Researcher: The target is a DUF6504 domain-containing protein from unclassified Dehalococcoidia: MPVEFIGKPIEVKLSEDAAPVPVAFRLGRKEYKVADVLQQWEDHAFGQAIRGHGDWRSGPQRIYYRLRTTEGEVYEVYVEWLATRRQGRRRQEKSKWFAHRRIS

The starting nanobody is: QVQLQESGGGLVQAGGSLRLSCAASGSNLSIVRADWDRQAPGKQRELVATISLFDGTKYADSVKGRFTISRDNAKNTVYLQMNSLKPEDTAVYYCNAFALGGSGTIEEYWGQGTQVTVSS

All structures and outcomes here are computed predictions, not measurements.

What does S52K+E108Y do to the nanobody? Its Ser52 hydrogen-bonds to target Glu42, while its Glu108 has no steady partner.

Modeller: The pair is predicted to weaken binding greatly, so the starting design stays. No reliable pose emerges to show which swap is responsible.

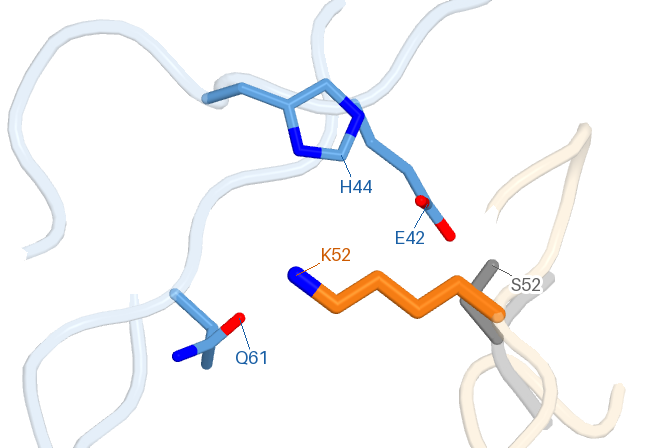
S52K near target Glu42, His44 and Gln61, with the old side chain gray, the new one orange and target residues blue. Throughout, dashed lines are the polar contacts of just the one model drawn; the description keeps to bonds found in a majority of the models.

Researcher: And F54R+G104R? Phe54 rests against target Gln40, Trp41 and Glu42, and Gly104's backbone hydrogen-bonds to target Trp97.

Modeller: This mutant scores far below the start and cannot be placed with confidence. Lost aromatic packing or crowding at position 104 could be the cause.

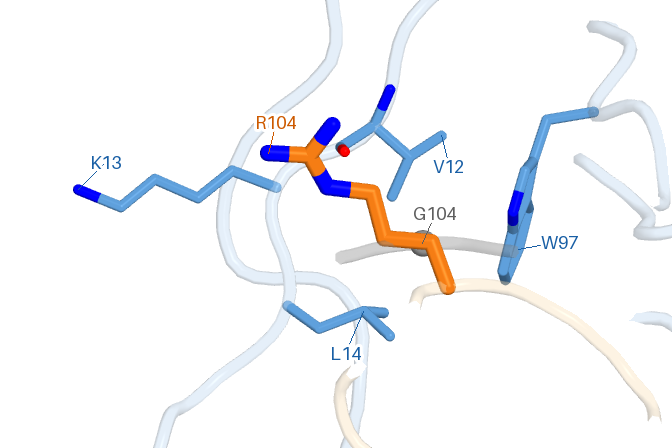
G104R near target Val12, Leu14 and Trp97.

Researcher: What about G56V+G104A? Gly56 only grazes target Glu42, and Gly104 has that backbone bond.

Modeller: It is predicted to strengthen binding and becomes the best design so far. Val56 meets target His44 and Phe46, while Ala104 keeps the bond and adds target Leu14. The extra nonpolar contact probably outweighs losses elsewhere, including Leu29's backbone bond to target Ala18.

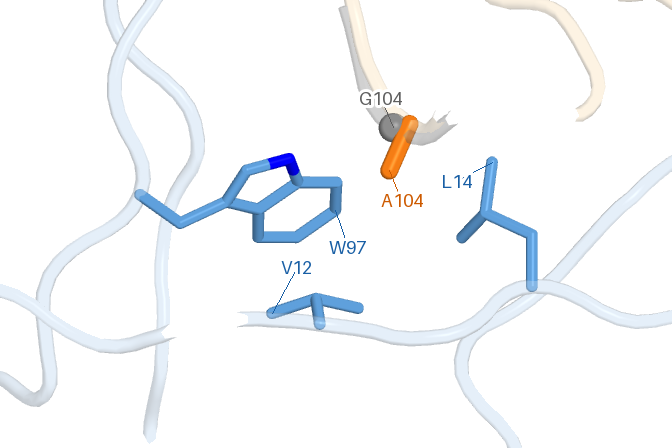
G104A near target Val12, Leu14 and Trp97.

Researcher: On that background, how does Y59R+I106T fare? Tyr59 brushes target Trp56. Ile106 lies against target Val79, Trp81 and Ser95, with a backbone bond to that serine.

Modeller: The predicted effect is strongly negative, and both swaps are dropped. Arg59 has no steady contact, and Thr106 keeps only the bond and target Trp81. Threonine may be too small and polar for this patch.

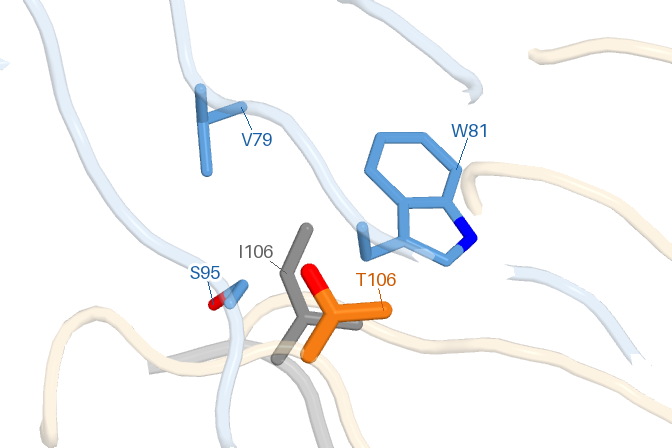
I106T near target Val79, Trp81 and Ser95.

Researcher: And L29T+S52R? Leu29 now skims target Ala18 and Pro20, and Ser52 bonds to target Glu42.

Modeller: That is expected to hurt. Thr29 stays peripheral, and Arg52 forms a salt bridge with target Glu42. However, Phe54 loses that glutamate and Leu100 loses target Trp97, suggesting that the long arginine disturbs the fit.

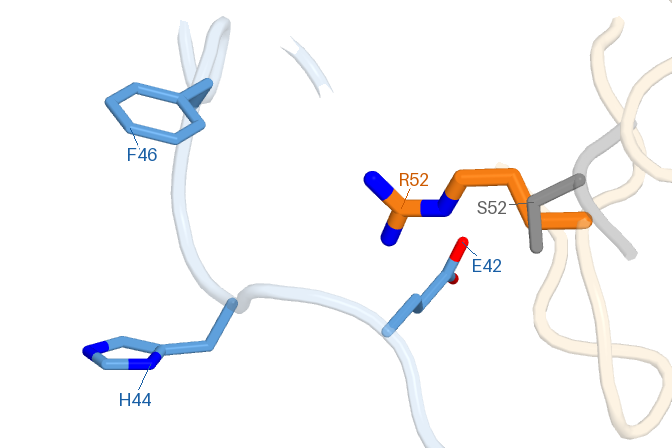
S52R near target Glu42, His44 and Phe46.

Researcher: What of L53T+I106L? Leu53 contacts target Ile63, and Ile106 covers the patch around target Trp81.

Modeller: It is predicted to destabilize the complex severely, leaving no trustworthy pose. Position 53 may need its hydrophobic bulk, or leucine's different branching may fit poorly at 106.

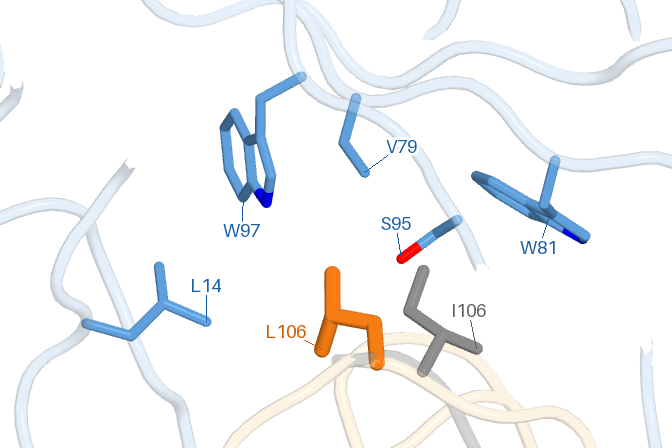
I106L near target Val79, Trp81, Ser95 and Trp97.

Researcher: How about L29F+S30I? Both old residues lightly touch the target loop from Ala18 to Pro20.

Modeller: This mutant scores above the best design so far and replaces it. Phe29 still only skims the loop, but Ile30 settles against target Pro20. A nonpolar side chain plausibly suits that ring better than serine, though neither swap is tested alone.

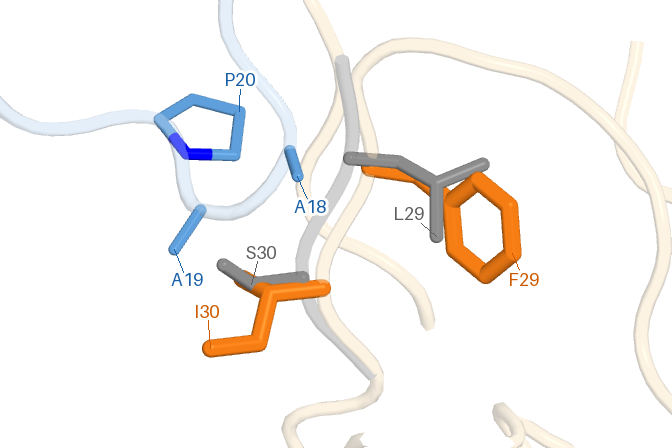
L29F+S30I near target Ala18, Ala19 and Pro20.

Researcher: And S52D+Y59F+L100M? Ser52 bonds to target Glu42, Tyr59 grazes target Trp56, and Leu100 sits against target Leu14 and Trp97.

Modeller: The predicted effect is negative, so none is kept. Met100 retains leucine's partners, and Phe59 has no steady one. Asp52 puts a negative charge beside target Glu42, making repulsion a likely contributor.

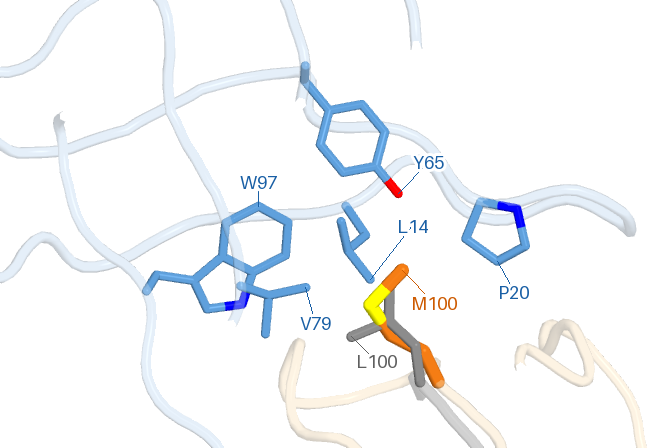
L100M near target Leu14, Tyr65 and Trp97.

Researcher: What happens with S52H+L53I, where the old residues meet target Glu42 and Ile63, respectively?

Modeller: It is predicted to weaken binding. His52 keeps the hydrogen bond and adds target His44, and Ile53 still meets target Ile63, so the contacts don't explain the decline.

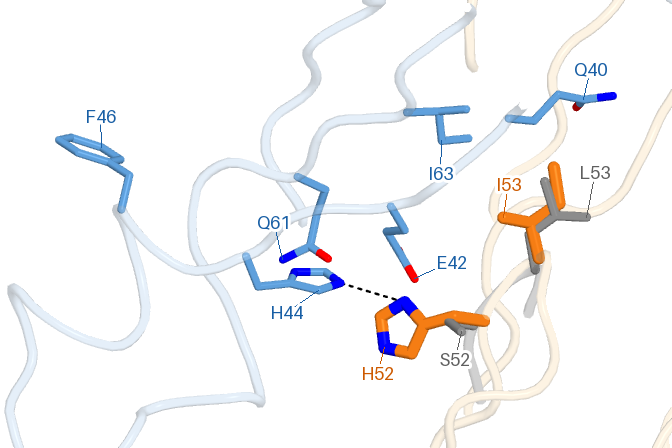
S52H+L53I near target Glu42, His44 and Ile63.

Researcher: And R33M+K58L+I106Q? Arg33 bonds to target Arg57's backbone and lies near target Arg85. Lys58 leans on target Trp56, and Ile106 on the target's Trp81 patch.

Modeller: These swaps are expected to hurt badly, and no dependable pose results. Polar glutamine on a largely nonpolar patch is one possible cause, and removing Arg33's bond is another.

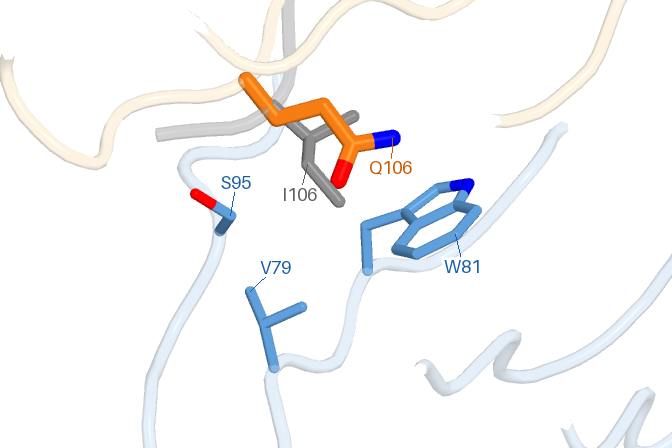
I106Q near target Val79, Trp81 and Ser95.

Researcher: What about K58D+G102V? Lys58 contacts target Trp56, while Gly102 has no regular partner.

Modeller: Predicted binding is about unchanged, so neither is carried forward. Asp58 still contacts target Trp56, and Val102 reaches target Glu16. Ile30 trades target Pro20 for Ala19, so gains and losses may cancel.

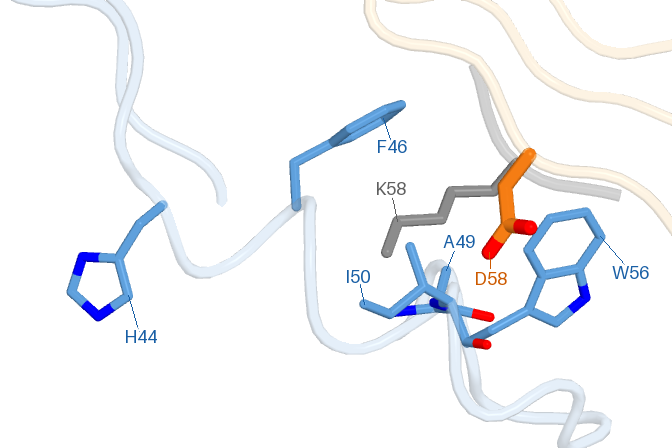
K58D near target Phe46, Ile50 and Trp56.

Researcher: How does S52I+K58W do? The old residues engage target Glu42 and Trp56, respectively.

Modeller: It scores below the best design so far. Trp58 keeps lysine's partner, and Ile52 presses against target Glu42 and His44. Losing serine's hydroxyl may be the cost, even though Leu53's backbone now bonds to that glutamate.

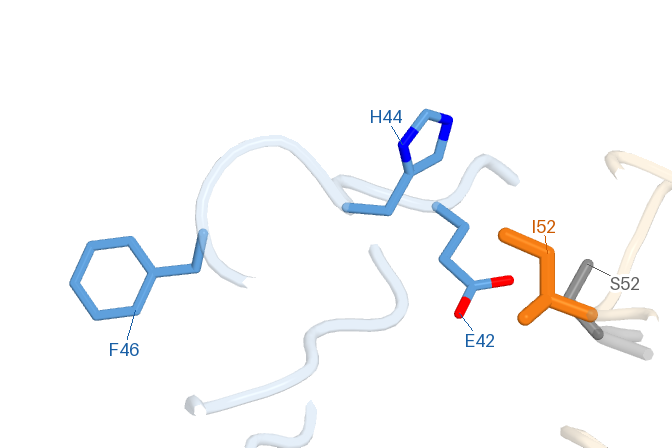
S52I near target Glu42, His44 and Phe46.

Researcher: And I30Y+S52K? Ile30 rests on target Pro20, and Ser52 bonds to target Glu42.

Modeller: The pair is predicted to destabilize the complex. Tyr30 covers target Ala19 and Pro20. Lys52 lies along target Glu42 but hydrogen-bonds to target Gln61, perhaps because it is too long to take over serine's role.

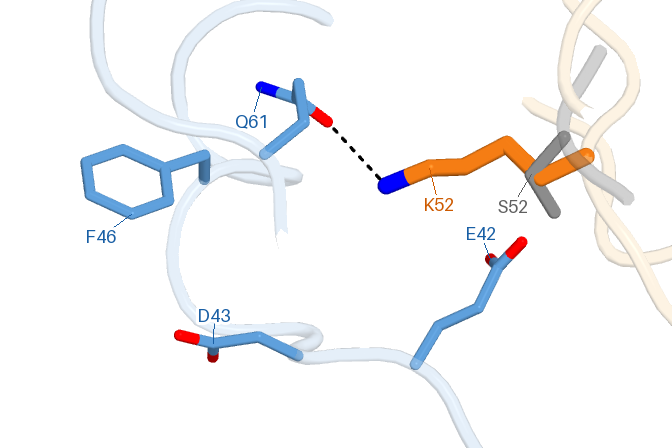
S52K near target Glu42, Phe46 and Gln61.

Researcher: What of T50V+F98M+I106K? Thr50 now lacks a steady contact, Phe98 meets target Trp81 and Ala83, and Ile106 shares that tryptophan.

Modeller: This mutant scores far below the best design so far, with no credible pose. Removing an aromatic ring and adding a charge may together spoil the packing around target Trp81.

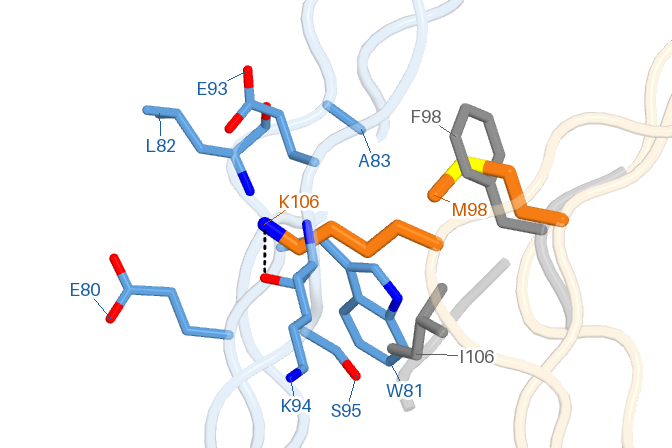
F98M+I106K near target Trp81, Ala83 and Ser95.

Researcher: How about T50S+E107K? Thr50 has no steady partner, and Glu107 just reaches target Gln92.

Modeller: The predicted effect is neutral, and neither is kept. Ser50 picks up target Trp56, while Lys107 makes no lasting contact. Both positions seem to contribute little here.

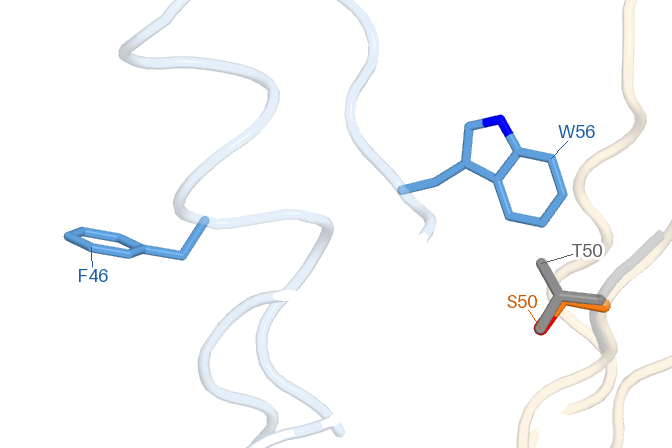
T50S near target Phe46 and Trp56.

Researcher: And G101N+I106V+E108D? Gly101 grazes target Leu14, Ile106 covers target Val79, Trp81 and Ser95, and Glu108 brushes target Thr84 and Gln92.

Modeller: It scores about level with the best design so far, which stays. Asn101 and Asp108 remain marginal, and Val106 loses only target Val79. Valine is nonpolar and branches next to the backbone like isoleucine, which may explain the tolerance.

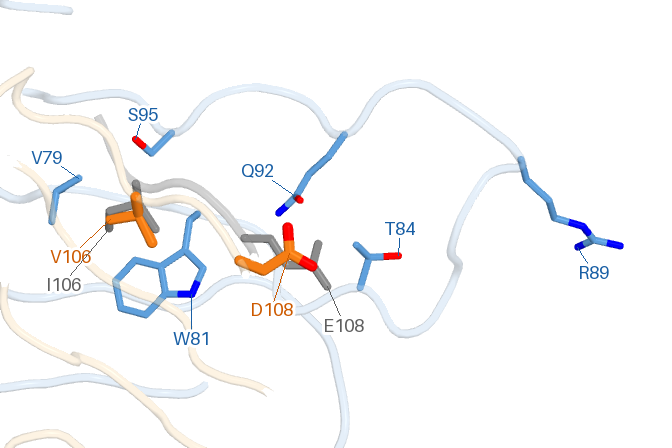
I106V+E108D near target Val79, Trp81, Gln92 and Ser95.

Researcher: What does F98Y+G101L+G102V do? Phe98 lies against target Trp81 and Ala83, Gly101 skims target Leu14, and Gly102 has no steady partner.

Modeller: It is predicted to stabilize the complex, and all three are kept. Tyr98 preserves the ring's contacts and hydrogen-bonds to the backbone of target Thr84 and Arg85. Leu101 stays marginal, Val102 meets target Pro20, and binder Trp110 gains target Arg85 and Gln87. The new hydroxyl is a plausible contributor, though no mutant isolates it.

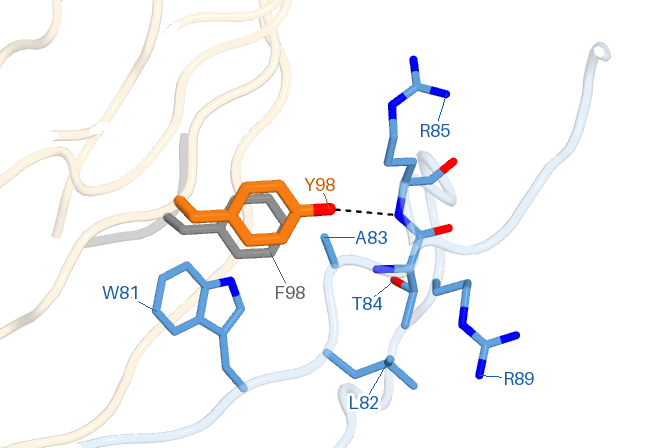
F98Y near target Trp81, Ala83, Thr84 and Arg85.

Researcher: Which design is best overall?

Modeller: The one carrying L29F+S30I+G56V+F98Y+G101L+G102V+G104A, which has a confidently modelled interface and scores far above the start: QVQLQESGGGLVQAGGSLRLSCAASGSNFIIVRADWDRQAPGKQRELVATISLFDVTKYADSVKGRFTISRDNAKNTVYLQMNSLKPEDTAVYYCNAYALLVSATIEEYWGQGTQVTVSS

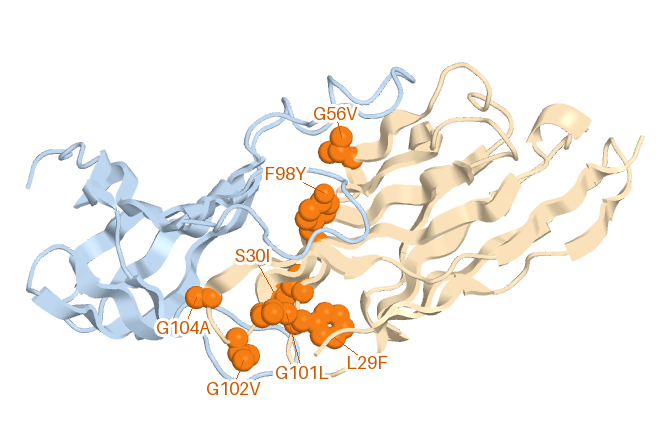
The final complex, with the target pale blue, the binder pale orange and side chains that differ from the start as orange spheres.

Researcher: What does this target want from a binder?

Modeller: The predictions favor nonpolar packing on its strands. In CDR3, that means Ile106 against target Val79 and Trp81, Leu100 against target Leu14 and Trp97, and a small Ala104 whose backbone bonds to target Trp97. They also favor an aromatic ring at 98, where tyrosine can reach the target's backbone.

In CDR2, they favor Leu53 on target Ile63, Phe54 along target Gln40 to Glu42, and a small hydrogen-bonding Ser52 beside that glutamate. At the edges, Ile30 and Val102 cover target Pro20. Binder Asp35 and Asp37 form salt bridges with target Arg85, although their partner at the start is target Arg57, so that pairing is less certain.

The predictions argue against replacing Ser52, even with a charge complementary to the glutamate, and against polar residues or leucine at 106, where only valine appears tolerated as a substitute. Because swaps always come in combination, these recurring patterns are firmer guides than any single mutant.